# Mutating a minibinder against a DUF2274 protein

The target is a DUF2274 domain-containing protein from Alphaproteobacteria, and the sequence used may be just one domain of it.

Target sequence: MAKLKISELPDEKPVKITLELSASVFRDLQAYAAAVGRHSDQPANDLGRLASAMVARFMATDRAFAKSKRIPVPKIK

Starting 70-residue minibinder: SNIYRMTIIEYPGLGLLVNIIAPRGSNVYDVTISFRGRTYDRVVTAKSSEEAERKAEEAVEEVLEEAAAQ

In silico complex, binder last:
Amino acid sequence: MAKLKISELPDEKPVKITLELSASVFRDLQAYAAAVGRHSDQPANDLGRLASAMVARFMATDRAFAKSKRIPVPKIK
Amino acid sequence: SNIYRMTIIEYPGLGLLVNIIAPRGSNVYDVTISFRGRTYDRVVTAKSSEEAERKAEEAVEEVLEEAAAQ
Repeated sequence: MAKLKISELPDEKPVKITLELSASVFRDLQAYAAAVGRHSDQPANDLGRLASAMVARFMATDRAFAKSKRIPVPKIK
Repeated sequence: SNIYRMTIIEYPGLGLLVNIIAPRGSNVYDVTISFRGRTYDRVVTAKSSEEAERKAEEAVEEVLEEAAAQ
């Protein structure tokens, strides 16, 4: 089989973000992952996935923001 | 207090997430690859974040090959 190179995959445009976290915040993130992992059979050791889910949950549960999205807003192109 | 650098790379449409973590100034990077509900851990040494990202990409290719064989 031909070797797969990620740069040769069709039109994959990765989305990248870099965070710089204080040690205390990083430890809290690790502790949160451990607490979540105790709820499931799968360890929650993927901190990037957890952080992404935290952002998504914040956006989904912010009522003021949710209300602003239902009001028609001109799209900026 | 120490700073941790965490780079998160998502490949849309593949369900692939890459997480690269190191204390600032460290040459040792923890790479976590999440694909199709499974997590793959690698440790890479690199002199820069750019080198670490290239090595993480190589690890992703290995993971994709392993997943295709299953």

The site centres on a target strand running from Val15 to Ser22, which pairs with the binder's first strand. Around it lie target helix residues including Phe26 and Gly48, a loop carrying Asp46, and an N-terminal tail.

All structures and binding outcomes here are computed, and none are measured. A script chooses the mutations, always in the binder, and each candidate is compared with the template, the best design so far.

## Proline 12 to valine, threonine 32 to glutamine, glutamate 61 to valine

Together, these mutations improve predicted affinity over the starting design. Gln32 keeps threonine's contact with target Asp46 and adds a hydrogen bond to the target's Leu47 backbone, plausibly through its longer reach. Val61 still packs against target Ile6 but gives up glutamate's hydrogen bond and other tail contacts. Position 12 remains peripheral, while binder Met6 gains target Leu21 and Phe26. No single mutation can take the credit, and all three enter the template.

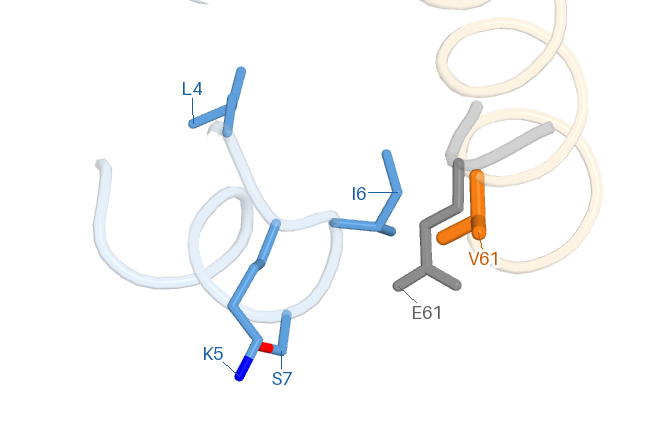
Glutamate 61 to valine beside target Leu4, Lys5, Ile6 and Ser7, with the old side chain gray, the new one orange and target residues blue. The close-ups each come from a single predicted structure, whose polar contacts are dashed; the description keeps to bonds found in a majority of the models.

## Tyrosine 4 to isoleucine, arginine 5 to histidine

After these mutations, the binder is predicted to hold on far more loosely than the template. Ile4 preserves the strand pairing and touches target Phe26, but loses target Ala23. His5, shorter and mostly neutral, lacks arginine's salt bridge to target Glu20. Binder Met6 also loses its hydrophobic partners, suggesting that backbone pairing alone is insufficient.

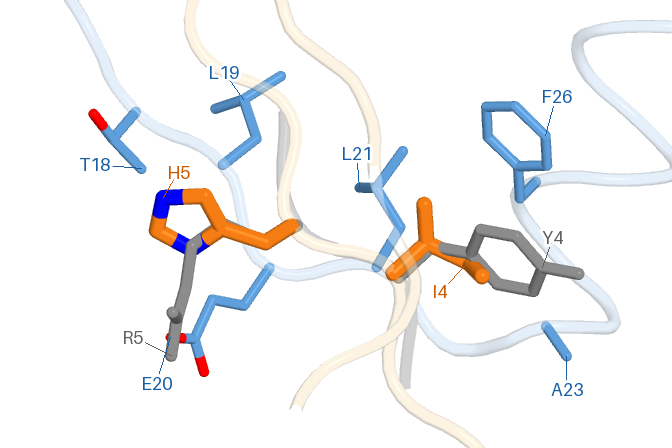
Tyrosine 4 to isoleucine and arginine 5 to histidine near target Glu20, Ala23 and Phe26.

## Isoleucine 8 to tyrosine, isoleucine 21 to arginine, valine 61 to asparagine

As a result of this trio, predicted affinity falls steeply, and the complex cannot be modelled reliably. In the template, these binder residues rest on target Gly48, Phe26 and Ile6, respectively. Crowding at the glycine or polar groups on hydrophobic surfaces could be responsible, but there are no trustworthy new contacts to check.

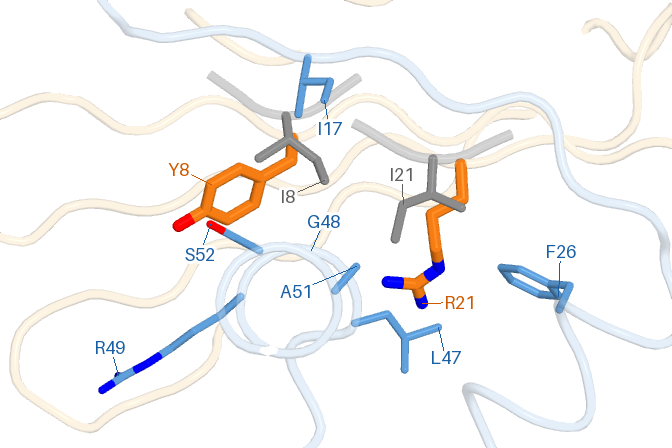
Isoleucine 8 to tyrosine and isoleucine 21 to arginine, with target Phe26, Leu47 and Gly48.

## Tyrosine 11 to phenylalanine, glutamine 32 to leucine

What this pair does to predicted binding is reduce it. Phe11 keeps target Pro14 and adds target Ile6 and Leu9. Leu32, however, only grazes the target's loop and has no amide to bond with the Leu47 backbone. That lost bond may outweigh the extra packing.

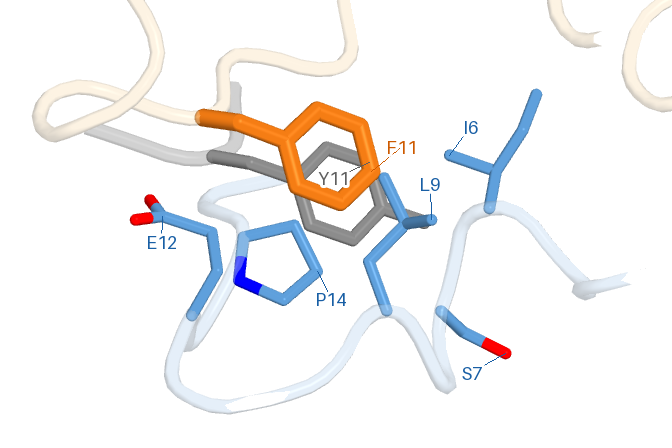
Tyrosine 11 to phenylalanine among target Ile6, Leu9 and Pro14.

## Tyrosine 11 to leucine, glutamine 32 to arginine, isoleucine 33 to threonine

These mutations greatly weaken predicted binding and leave the docking uncertain. They remove the ring lying on target Pro14 and the amide bonded to target Leu47. Binder Ile33 hardly meets the target, but swapping it for threonine might disturb the binder's own packing.

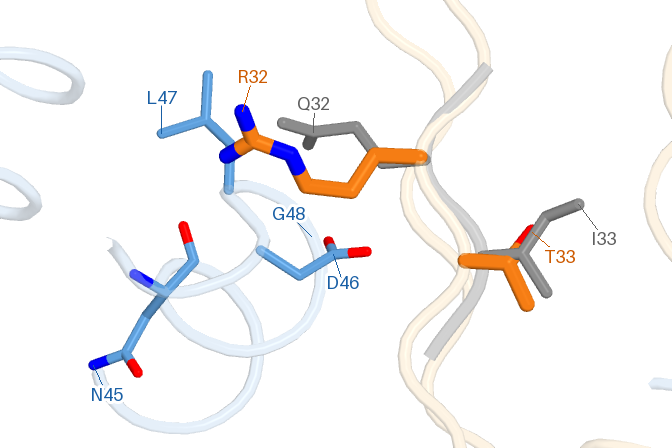
Glutamine 32 to arginine and isoleucine 33 to threonine, laid onto the template's pose near target Asn45, Asp46 and Leu47.

## Methionine 6 to valine, leucine 14 to methionine, asparagine 19 to arginine

Predicted affinity here is far below the template's, with no dependable binding arrangement. Valine may be too short to replace Met6 against target Leu21, Phe26 and Leu29, and arginine may crowd target Gly48, where binder Asn19 sits. The effect of Met14, replacing a leucine on target Leu9, is unknown.

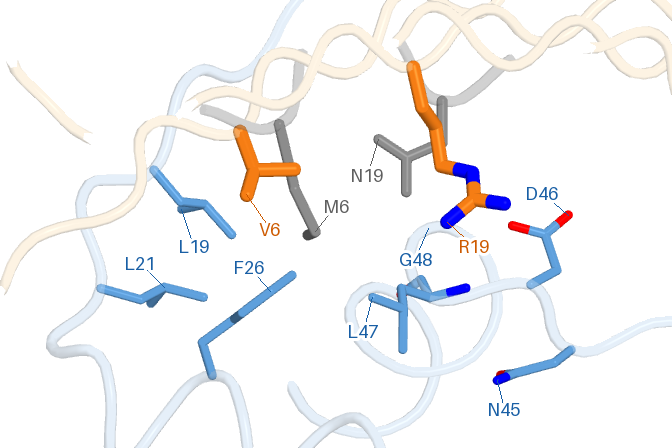
Methionine 6 to valine and asparagine 19 to arginine, with target Leu21, Phe26 and Gly48.

## Isoleucine 3 to threonine, methionine 6 to leucine, glutamate 10 to lysine

After these changes, the modelled grip is much looser than the template's. Thr3 shifts from target Glu20 to Leu21, and Lys10 keeps the backbone bond to target Val15. Leu6 packs against target Leu19 instead of Leu21, Phe26 and Leu29. Methionine's long, flexible chain probably fits that patch better than a branched one.

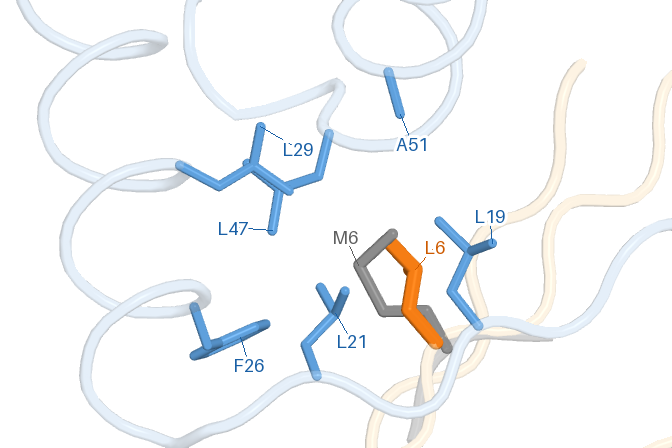
Methionine 6 to leucine amid target Leu19, Leu21, Phe26 and Leu29.

## Leucine 14 to lysine, glutamate 65 to glutamine

With these mutations, predicted affinity holds about level. Lys14 exchanges packing on target Leu9 for Pro10 and a salt bridge to target Glu12, while Gln65 merely brushes the tail. Binder Val61 loses target Ile6, so gains and losses may cancel. The template stays unchanged.

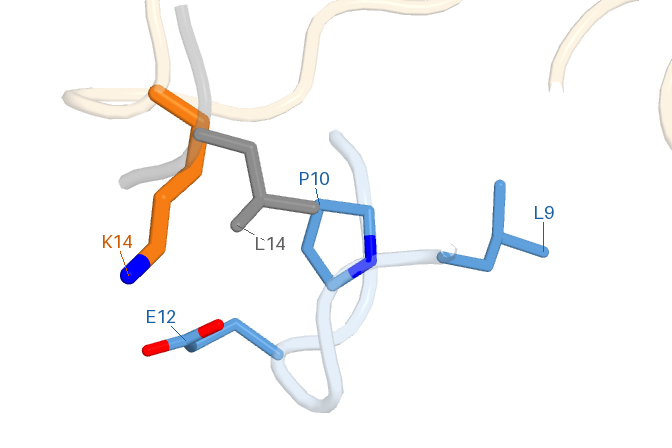
Leucine 14 to lysine near target Leu9, Pro10 and Glu12.

## Isoleucine 3 to leucine, glutamine 32 to serine, glutamate 53 to lysine

The computed effect of this combination is a large drop in binding. Leu3 loosens the contact with target Glu20, and the short Ser32 makes no bond to target Leu47. Lys53 turns a salt bridge with target Lys16 into a close meeting of positive charges. Any of these could contribute.

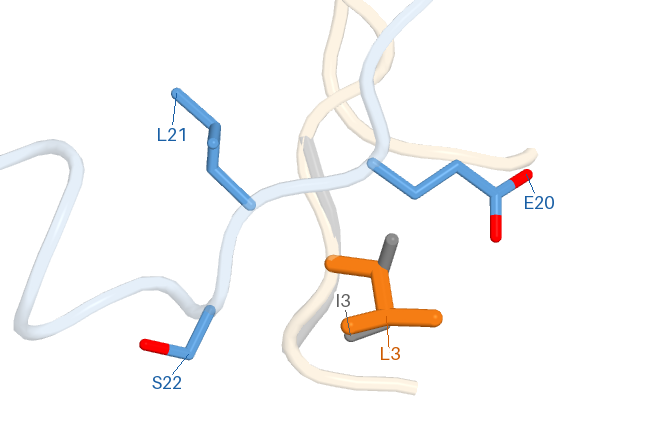
Isoleucine 3 to leucine beside target Glu20, Leu21 and Ser22.

## Leucine 14 to threonine, threonine 39 to isoleucine

This pair improves predicted binding. Thr14 moves its contact from target Leu9 to Pro10. Where Thr39 only skims target Asp46, the larger Ile39 packs along target Pro43, Asn45 and Asp46. Nearby, binder Gln32 gains a hydrogen bond to the target's Asn45 backbone, and binder Ser34 bonds to target Arg49. Better coverage of this loop is a plausible explanation, though neither mutation is tested alone. Both join the template.

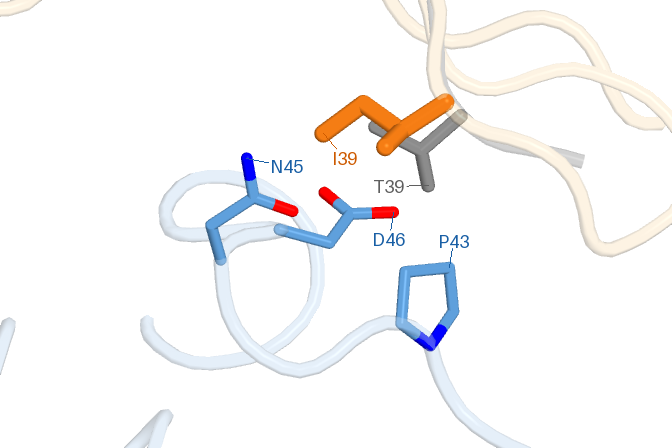
Threonine 39 to isoleucine alongside target Pro43, Asn45 and Asp46.

## Methionine 6 to leucine, glutamate 57 to serine, leucine 64 to phenylalanine

Predicted affinity is greatly diminished versus the template. Leu6 again misses target Leu21, Phe26 and Leu29, settling on target Leu19 and Leu47. Binder Glu57 and Leu64 both pack against target Leu9 in the template, whereas neither replacement keeps a lasting contact. The strand and helix thus appear to suffer together.

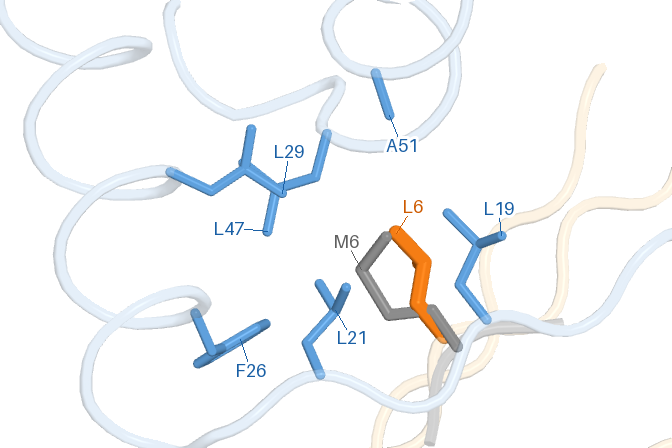
Methionine 6 to leucine, with target Leu19, Leu21, Phe26, Leu29 and Leu47.

## Isoleucine 8 to phenylalanine, glutamate 10 to aspartate, arginine 38 to tyrosine

This candidate is predicted to bind much more loosely than the template. Phe8 extends beyond target Gly48 to Arg49 and Ser52, but binder Met6 loses target Leu21 and Phe26, perhaps because the ring props the surfaces apart. Asp10 keeps its backbone bond, although aspartate generally suits strands poorly. Tyr38 loses a faint contact with target Pro43.

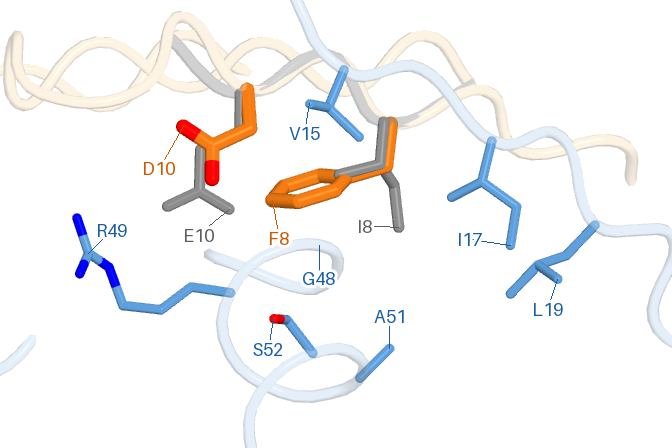
Isoleucine 8 to phenylalanine and glutamate 10 to aspartate, with target Val15, Gly48, Arg49 and Ser52.

## Isoleucine 21 to arginine, glutamate 57 to arginine, glutamate 65 to valine

As a result of these mutations, predicted affinity decreases. Arg21 keeps target Phe26 and adds Leu47, but brings a charge to a hydrophobic patch, and binder Met6 loses Phe26. Arg57 still packs on target Leu9, while Val65 loses target Leu4. Disturbance around the target's phenylalanine is one possible cause.

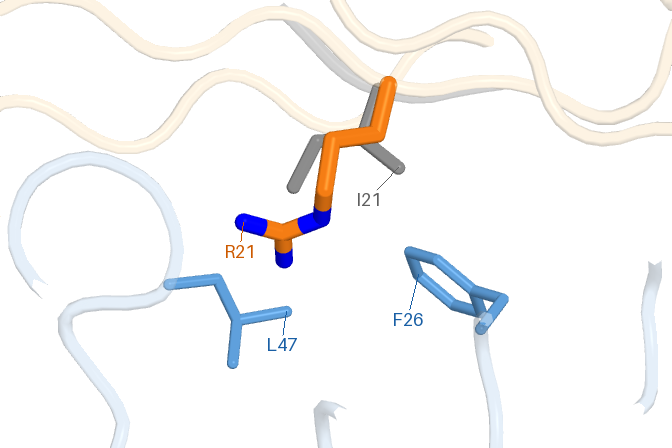
Isoleucine 21 to arginine next to target Phe26 and Leu47.

## Serine 34 to glutamate, valine 60 to tyrosine, glutamate 65 to valine

What this trio does to modelled binding is reduce it sharply. Ser34 hydrogen-bonds to target Asp46 and Arg49. Glu34 forms a salt bridge with that arginine, but also puts negative charge beside the aspartate, so a small neutral hydroxyl probably suits this mixed site better. Tyr60 loses target Leu9, and Val65 retains target Leu4.

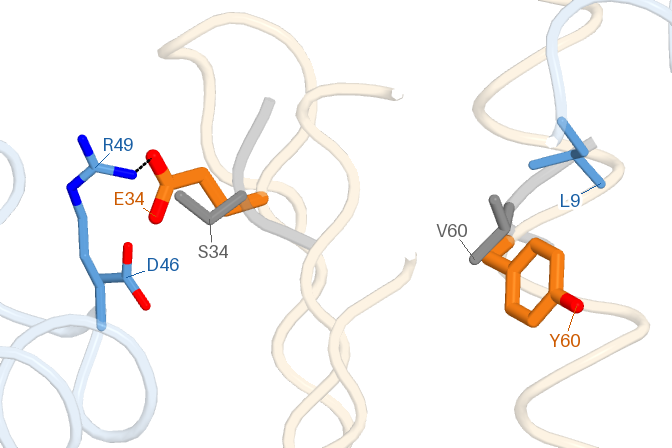
Serine 34 to glutamate and valine 60 to tyrosine, with target Leu9, Asp46 and Arg49.

## Glutamate 10 to isoleucine, valine 12 to proline, glycine 13 to lysine

These mutations strengthen predicted binding. Ile10 keeps the backbone bond to target Val15, and its branched side chain may stabilise the strand. Pro12 restores the starting residue and remains marginal to the interface. Unlike glycine, Lys13 packs against target Glu12 and makes a backbone hydrogen bond with it. Binder Tyr11 and Thr14 also engage that glutamate, suggesting a better organised loop. All three mutations go into the template.

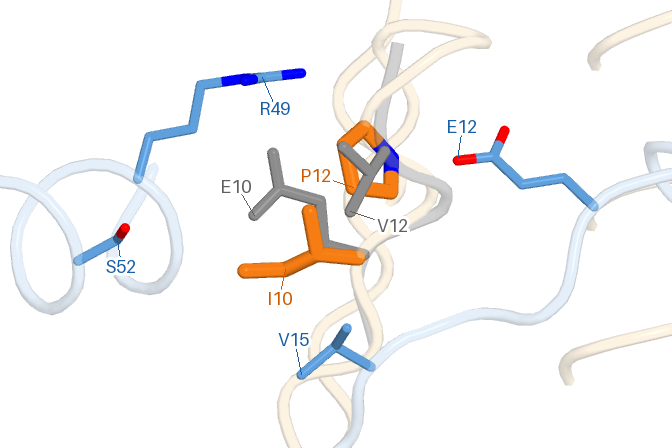
Glutamate 10 to isoleucine and valine 12 to proline near target Glu12 and Val15.

## Arginine 5 to glutamine, tyrosine 11 to leucine, threonine 14 to serine

Predicted affinity is diminished relative to the template. Gln5 keeps target Thr18 but loses Glu20. Leu11 trades target Pro10 for Ile6, and Ser14 preserves the hydrogen bonds to target Glu12 but no longer packs on Pro10. Binder Leu16 leaves that proline too, so reduced coverage there may contribute.

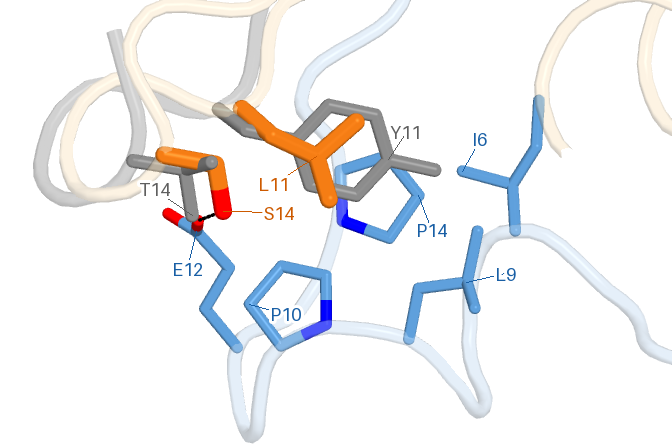
Tyrosine 11 to leucine and threonine 14 to serine around target Pro10, Glu12 and Pro14.

## The resulting design

The best design overall is the template that gains Ile10, Pro12 and Lys13. It is predicted to bind far better than the start, with a confidently modelled interface. Its net changes are Ile10, Lys13, Thr14, Gln32, Ile39 and Val61.

Final sequence: SNIYRMTIIIYPKTGLLVNIIAPRGSNVYDVQISFRGRIYDRVVTAKSSEEAERKAEEAVVEVLEEAAAQ

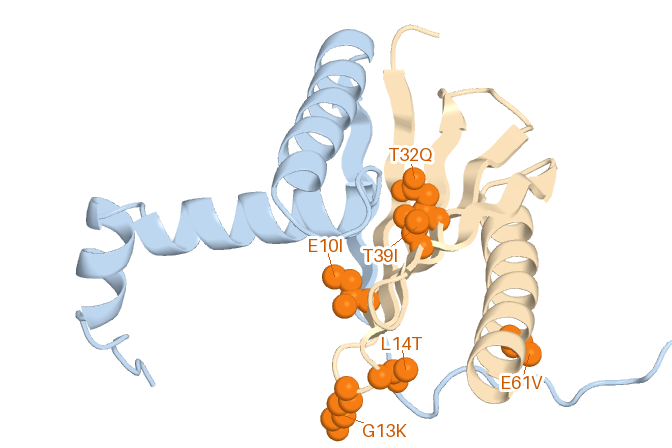
The final complex, with the target pale blue, the binder pale orange and side chains that differ from the start as orange spheres.

## What this target wants

The predictions favor a binder strand paired along the target's Val15 to Leu21 edge, backed by well-fitted side chains. On the binder, that means an aromatic Tyr4, a flexible Met6 and a hydrophobic Ile21 around target Phe26, plus a compact Ile8 over target Gly48. Binder Arg5 and Glu53 complement the charges of target Glu20 and Lys16.

At the target's Pro43 to Arg49 stretch, the models favor an amide at binder position 32, a small hydroxyl at 34 and a hydrophobic residue at 39. Binder Tyr11, Lys13 and Thr14 gather around target Pro10 and Glu12, while binder Val60 and Val61 cover target Leu9.

They disfavor branched replacements for binder Met6, large rings at position 8, arginine at 21, and like charges facing target Lys16 or Asp46. Because every candidate combines mutations, each of these preferences is an inference from grouped changes.